# Mutating a nanobody against a bacterial polyketide cyclase

The target is a bacterial polyketide cyclase: MDAPADADPLYLIRLQREELFRHDVEFVWRWMSATDRFPTWWRWLREFESEGGGLVSGGMLRGLVVPPIPYRFRVGIHFDEVEPAQHITARLSGDLHGPADVSLVPHGTGTRLTIRWHVEMRKPSMRAAARYAKGLMVWGHDQVIDITVRRFHEVLDRAEHAALHDPSDRMG

The starting nanobody, numbered sequentially rather than by an antibody scheme: QVQLQESGGGLVQAGGSLRLSCAASGSVSDIKGWTWYRQAPGKQREWVATMPSDGKTYYASSVEGRFTLSRDNAKNTVYLQMNSLKPEDTAVYYCNLLAGDDLYWGQGTQVTVSS

Predicted starting complex, target first:
């Protein structure tokens, strides 16, 4: 994952995260692509919009992220190429700008999900804070991601439980 | 099910010191970070200092060099040592804990710095 062109390293945030889900790839993908349901479990996501079909090539998501840490940011995700249950290439825009990708591969009976992004902080207040407290800014981003992933695990677990007890309630 | 209790506030003369404490009780697990905020009358809440779980400390420029964070992990407690206090430091100080997926707030402790 290449950094944005001409970006000052001080303002760059790199994420590379690998996550193991016990659910198979098609199950993980189904819930990942249900973007209309994101506000039901992603509590810090405000003013959320899913456009152009959402998680498809050419689709888009937008929102205001208001996590329980001392900043907020507005971002868009533009999906350049979506290979269902395999790979997503995307670009973040707004307060964070730069490339991102997600890959899914089978891992035993479950799924290995890899998320990468290498983005520039574009919001003036974030850039000002990075000049003396970048470690805190990186820590905050890591916490947002960590909690979001944990919530997604819960969503998948609840969906699996509902399917086993009442198959007609799958995907609601 | 986590409760925070701040203590150590009070009235102090300019140039003096106070030590604030914030103790977490209840089902405390997966501590990710401690933060102090303050709010003076008629002003917006202001970030003061943060200690993530790795123990690094970060301070607002208005307090850096005068305030020091420390913690006692065995007691689930964070401390804010406030030295060289100024009347401008007068505020209610709030403790904040990020643990697991949730953010917990204390009820605040008053610090008053007289000239």

All structures and binding changes here are computed predictions, not measurements.

## Design 1: Y58N+D101E

The starting nanobody is our first template, the best design so far. Its Tyr58 (CDR2) rests against target Ala133, Gly135 and Leu136. Its Asp101 (CDR3) touches Ile147 and forms salt bridges with Arg150 and Arg151, near Glu154. Does Y58N+D101E gain or lose predicted affinity?

Result: It loses predicted affinity. The variant cannot be placed reliably on the target. Losing the aromatic ring or lengthening the acid could each be responsible.

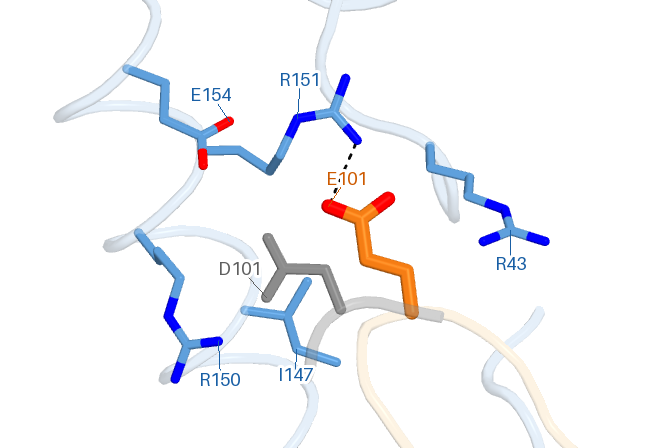
D101E near target Arg43, Ile147, Arg150, Arg151 and Glu154, with the old side chain gray, the new one orange and target residues blue. In every panel, a dashed line is a polar contact in that particular model; the description keeps to bonds found in a majority of the models.

## Design 2: K32H

The nanobody's Lys32 (CDR1) touches target Gln143 and pairs with Asp146, close to the like charge of Arg150. Is K32H predicted to be a gain-of-affinity mutation?

Result: No, it reduces predicted affinity, and the binding geometry becomes uncertain. Histidine is shorter and mostly neutral, so it probably replaces neither lysine's reach nor its charge.

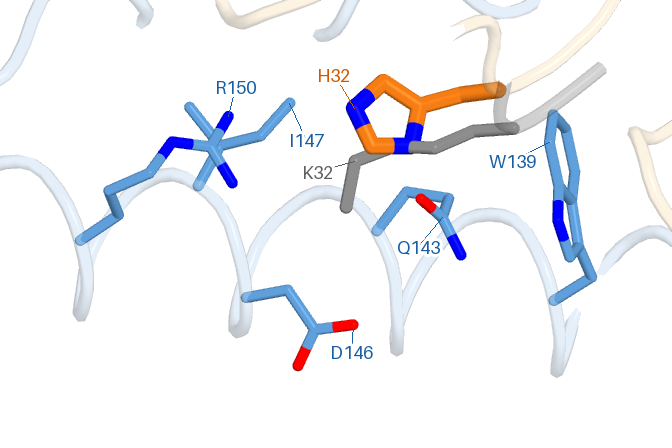
K32H beside target Trp139, Gln143, Asp146, Ile147 and Arg150.

## Design 3: K32E+Y58N

This pair reverses the charge facing target Asp146 and removes the ring lying on Ala133, Gly135 and Leu136. Is the variant predicted to bind more strongly or more weakly than the template?

Result: More weakly, with no dependable model of the complex. Glu32 might repel Asp146, but Asn58 also appears in an earlier losing design, so the cause is unresolved.

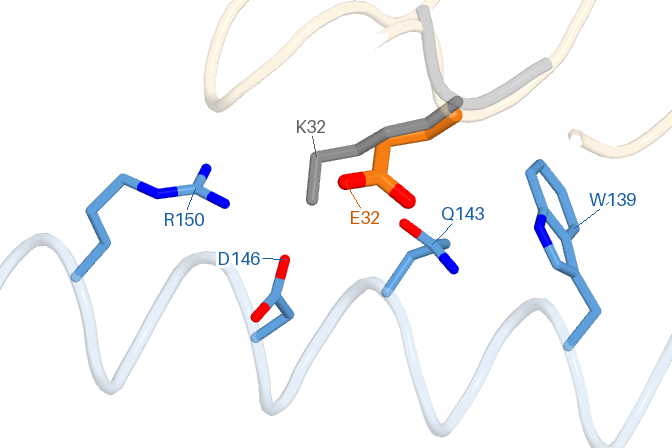
K32E laid onto the template's pose, near target Trp139, Gln143, Asp146 and Arg150.

## Design 4: Y58W

Here only Tyr58 changes, over the same patch of target Ala133, Gly135 and Leu136. Does Y58W gain or lose predicted affinity?

Result: It gains predicted affinity and becomes the template. Trp58 touches the same three residues. Because glycine has no side chain, Gly135 leaves a flat stretch of helix, which the broader indole ring probably covers better.

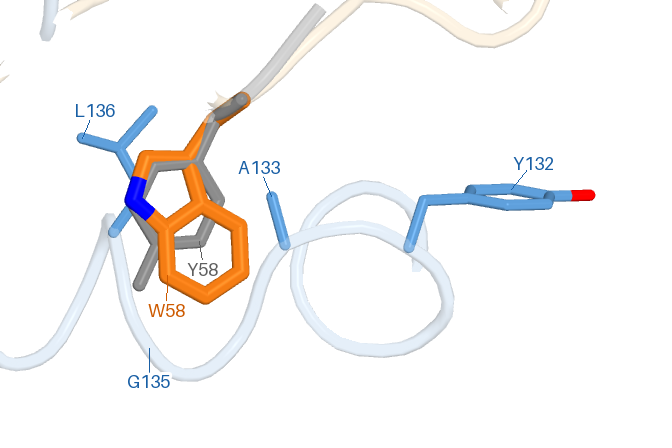
Y58W against target Tyr132, Ala133, Gly135 and Leu136.

## Design 5: P52I+G100K

The nanobody's Pro52 (CDR2) sits against target Trp139, while Gly100 (CDR3) only grazes Ile147 and Arg150. Does P52I+G100K raise predicted affinity?

Result: Yes, predicted affinity improves, and both mutations join the template. Ile52 keeps the Trp139 contact, perhaps with a better hydrophobic fit. Lys100 lies against Arg150 despite their like charges, while Lys32 is no longer near that arginine. Neither mutation can be credited alone.

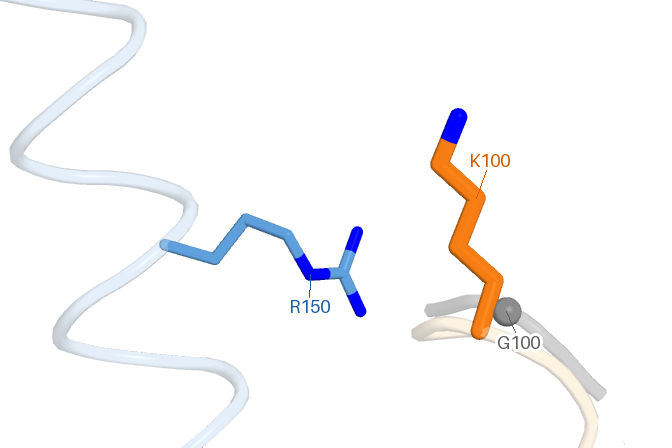
G100K next to target Arg150.

## Design 6: W58F+K100G

Trp58 covers target Ala133, Gly135 and Leu136, and Lys100 leans on Arg150. With a smaller ring at one site and glycine restored at the other, is the predicted binder stronger or weaker?

Result: Much weaker. Phe58 misses Ala133, and Gly100 makes no lasting contact. Two gains elsewhere, a hydrogen bond from nanobody Tyr37 to the Ile69 backbone and a contact from Leu98 to Ile147, evidently do not compensate.

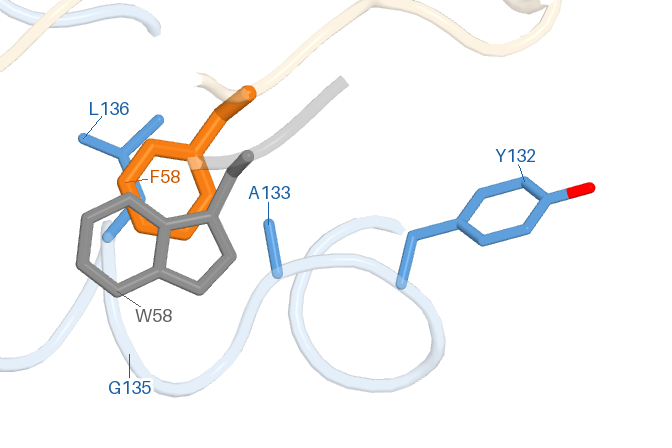
W58F beside target Tyr132, Ala133, Gly135 and Leu136.

## Design 7: T50N+I52M

These CDR2 residues meet neighboring turns of a target helix: Thr50 touches Leu136, and Ile52 touches Trp139. Does T50N+I52M gain or lose predicted affinity?

Result: It loses a great deal of predicted affinity, and no convincing complex emerges. Both mutations remove a side chain branched at the beta carbon, a compact shape that may suit this hydrophobic surface.

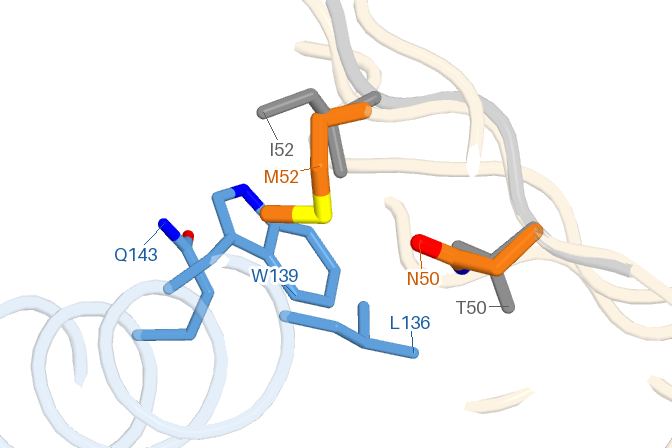
T50N+I52M laid onto the template's pose, near target Leu136, Trp139 and Gln143.

## Design 8: D30K+L103T

Asp30 (CDR1), originally paired with target Arg150, has no consistent partner in the current template. Leu103 (CDR3) touches Pro68 in a target loop. Does D30K+L103T raise predicted affinity?

Result: No, predicted affinity is essentially unchanged, and the template stays. Lys30 finds no partner either, and Thr103 keeps the Pro68 contact. Lys32 gains a hydrogen bond to Gln143 and a salt bridge to Asp146, but also nears Arg150.

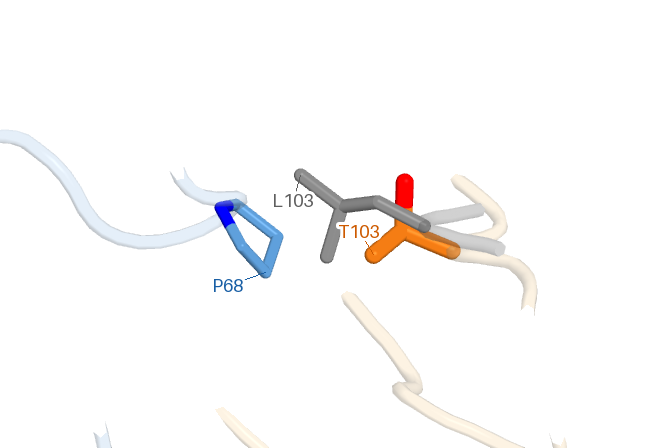
L103T next to target Pro68.

## Design 9: W58S

Serine puts a small polar group where Trp58 spans target Ala133, Gly135 and Leu136. Is W58S predicted to bind more strongly or more weakly?

Result: Far more weakly, with no reliable placement. Serine is probably too small to cover the patch.

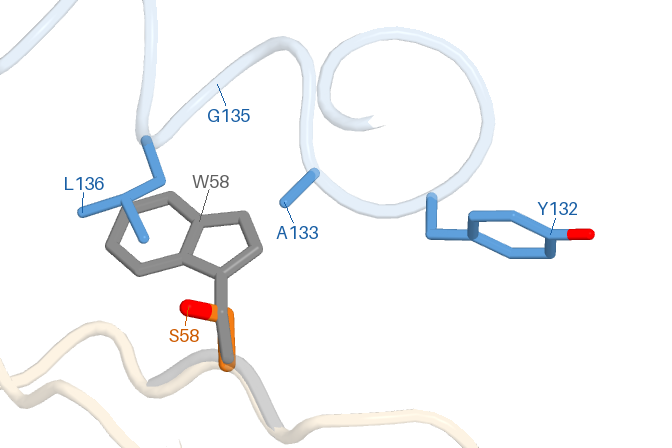
W58S laid onto the template's pose, near target Tyr132, Ala133, Gly135 and Leu136.

## Design 10: D101S+D102N

In CDR3, Asp101 touches target Ile147 and forms salt bridges with Arg150 and Arg151, while Asp102 pairs with Arg43. Does neutralizing both gain or lose predicted affinity?

Result: Predicted affinity falls sharply, and the complex becomes uncertain. Serine and asparagine can form hydrogen bonds but cannot balance the arginines' charge. That likely explains the loss, though it does not show which aspartate matters more.

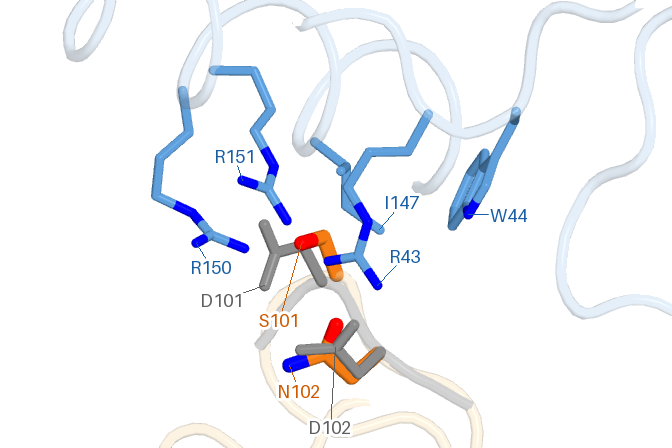
D101S+D102N laid onto the template's pose, near target Arg43, Trp44, Ile147, Arg150 and Arg151.

## Design 11: S53R

The nanobody's Ser53 (CDR2) has no regular contact with the target. Is S53R predicted to be a gain-of-affinity mutation?

Result: No, predicted affinity stays about level, and the mutation is not kept. Arg53 also finds nothing to hold, suggesting that this position lies outside the interface. Elsewhere, Lys32 comes close to Arg150.

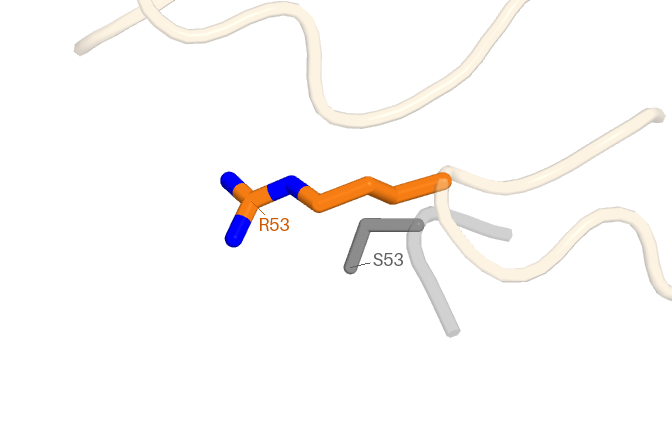
S53R, with no target residue close enough to be drawn.

## Design 12: T50S+W58Y

Thr50 and Trp58 both touch target Leu136, and Trp58 also reaches Ala133 and Gly135. Is T50S+W58Y a stronger or a weaker predicted binder than the template?

Result: A weaker one. Ser50 and Tyr58 keep all those partners, so contacts alone do not explain the drop. The smaller side chains may simply bury less surface.

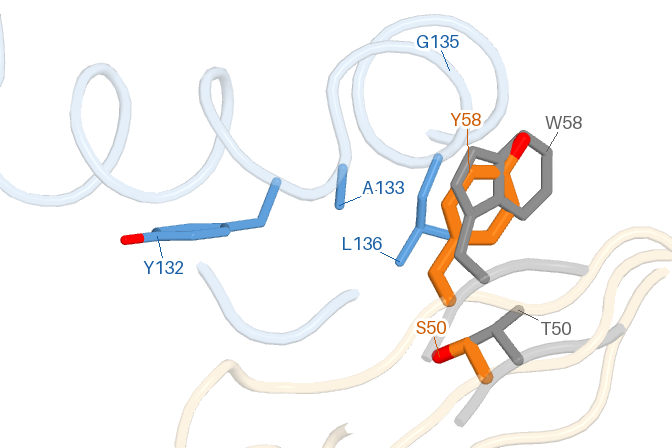
T50S+W58Y beside target Tyr132, Ala133, Gly135 and Leu136.

## Design 13: K32F+W58V

In this template, Lys32 only brushes target Trp139 and Gln143, while Trp58 lies across Ala133, Gly135 and Leu136. Does K32F+W58V gain or lose predicted affinity?

Result: It loses heavily in predicted affinity and has no trustworthy placement. If a ring at position 32 offers anything, it does not rescue this combination.

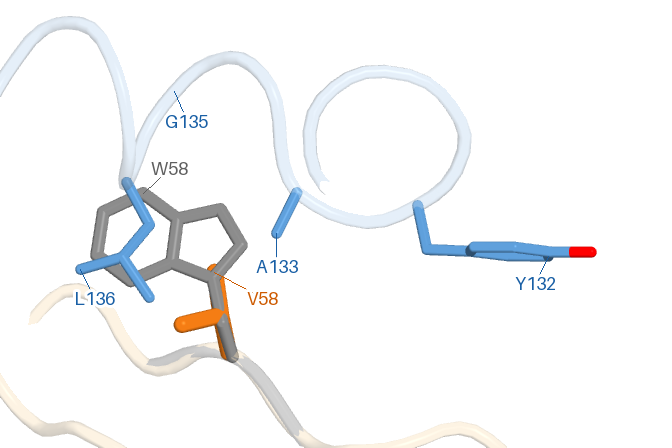
W58V laid onto the template's pose, near target Tyr132, Ala133, Gly135 and Leu136.

## Design 14: W58V

Now Lys32 stays, and only the tryptophan over target Ala133, Gly135 and Leu136 changes. Does W58V raise predicted affinity?

Result: No, it greatly reduces predicted affinity, again leaving the complex uncertain. Valine alone could therefore account for the previous loss. Being hydrophobic seems insufficient here without the ring's breadth.

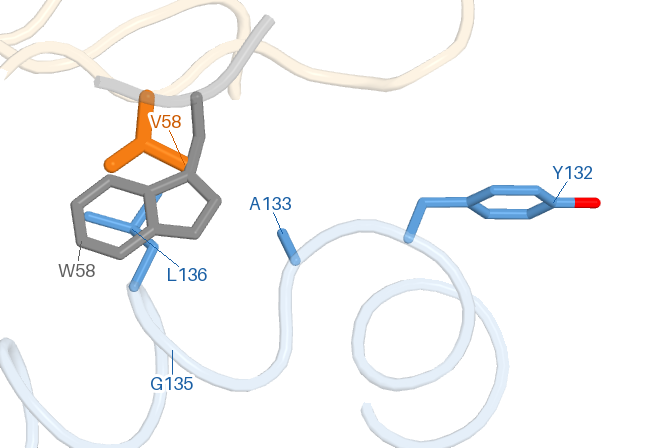
W58V beside target Tyr132, Ala133, Gly135 and Leu136.

## Design 15: D30S+K32D

These mutations move an acid along CDR1, from position 30, which lacks a stable partner, to position 32, where lysine lightly touches target Trp139 and Gln143. Is the predicted binder stronger or weaker?

Result: Much weaker, with no clear binding geometry. Position 30 tolerated lysine earlier, so suspicion falls on Asp32, which is short and might be repelled by target Asp146. The pair does not isolate it, however.

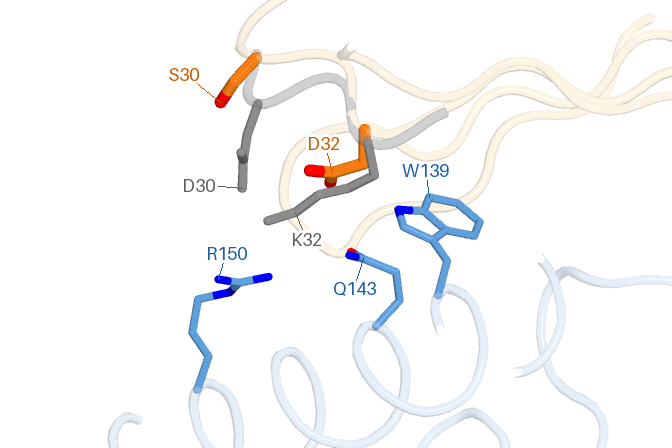
D30S+K32D near target Trp139, Gln143 and Arg150.

## Design 16: I52L

Ile52 rests on target Trp139, and leucine has the same atoms with the branch one carbon farther out. Does I52L gain or lose predicted affinity?

Result: It loses much of its predicted affinity and cannot be placed with confidence. Shape seems to matter here: proline and isoleucine, both bulky near the backbone, are accommodated, whereas the leucine and methionine designs fare poorly.

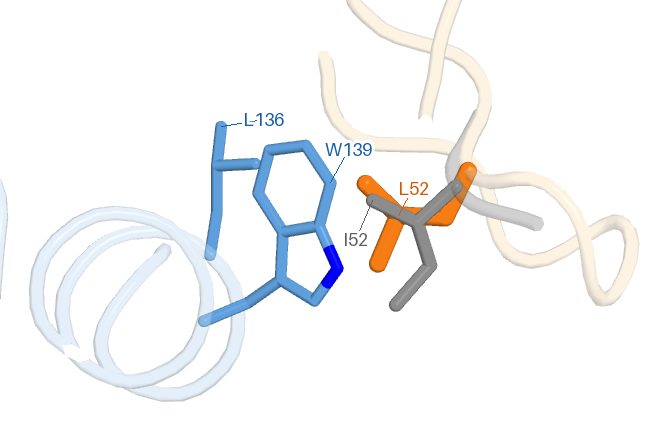
I52L beside target Leu136 and Trp139.

## Design 17: W58Y

This mutation restores the original tyrosine over target Ala133, Gly135 and Leu136, with Thr50 left in place. Does W58Y raise predicted affinity?

Result: No, predicted affinity drops steeply. Tyr58 misses Ala133, and Asp101 no longer nestles against Arg150. This supports the value of the larger ring, though it is unclear why the loss is milder when T50S is present.

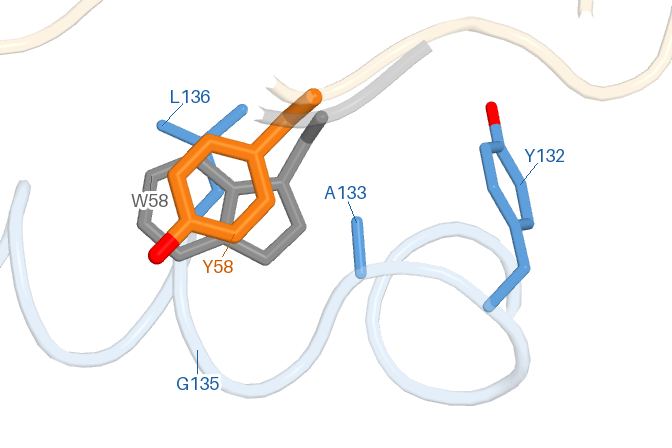
W58Y against target Tyr132, Ala133, Gly135 and Leu136.

## Design 18: G33A+L103F

The nanobody's Gly33 (CDR1) skims target Trp139, and Leu103 (CDR3) touches Pro68. With both enlarged, is the predicted binder stronger or weaker?

Result: Much stronger, and both mutations are kept. Ala33 sets its methyl group against Trp139, while Phe103 reaches Trp44 and Ile69 as well as Pro68. Lys32 also settles against Trp139, though near Arg150, and nanobody Trp105 gains a hydrogen bond to the Pro68 backbone. Both mutations plausibly fill hydrophobic gaps, but their shares cannot be separated.

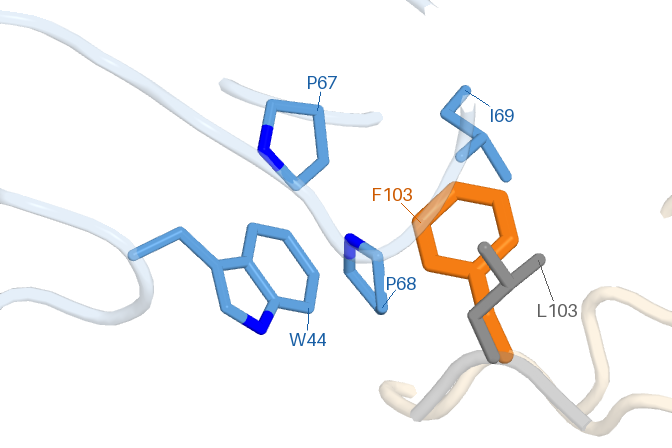
L103F among target Trp44, Pro67, Pro68 and Ile69.

## What this target wants from a binder

The best design is G33A+P52I+Y58W+G100K+L103F, which has a confidently modelled interface and is predicted to bind far better than the starting nanobody.

Its sequence: QVQLQESGGGLVQAGGSLRLSCAASGSVSDIKAWTWYRQAPGKQREWVATMISDGKTWYASSVEGRFTLSRDNAKNTVYLQMNSLKPEDTAVYYCNLLAKDDFYWGQGTQVTVSS

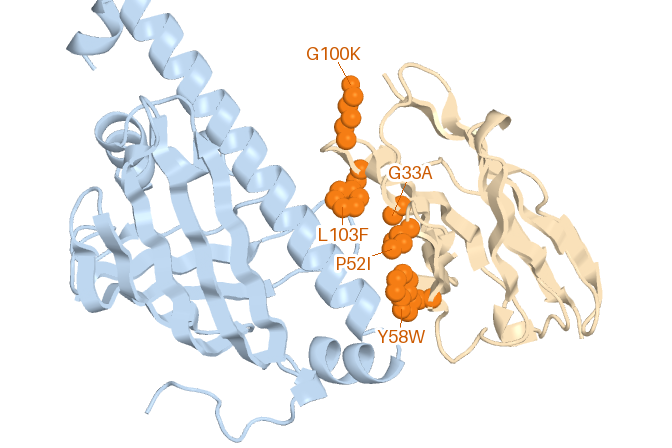
The final complex, with the target pale blue, the nanobody pale orange and side chains that differ from the start as orange spheres.

Along the target's helical surface, the predictions favor close hydrophobic fit. Nanobody position 58 does best with tryptophan over Ala133, Gly135 and Leu136, with Trp47 and Thr50 also meeting Leu136. Target Trp139 is surrounded by Ile52, a small Ala33 and the long side chain of Lys32.

At the target's loops, they favor aromatic residues: Phe103 against Trp44, Pro68 and Ile69, with framework Tyr37 and Trp105 reaching Pro70. The target's arginines call for acids, with Asp101 facing Arg150 and Asp102 facing Arg43.

Positions 30 and 53 appear to offer little, and Lys100 has no clear contact in the final model, so its role is uncertain. The predictions argue against shrinking Trp58, replacing Lys32, swapping Ile52 for even its isomer leucine, or neutralizing the pair of CDR3 aspartates.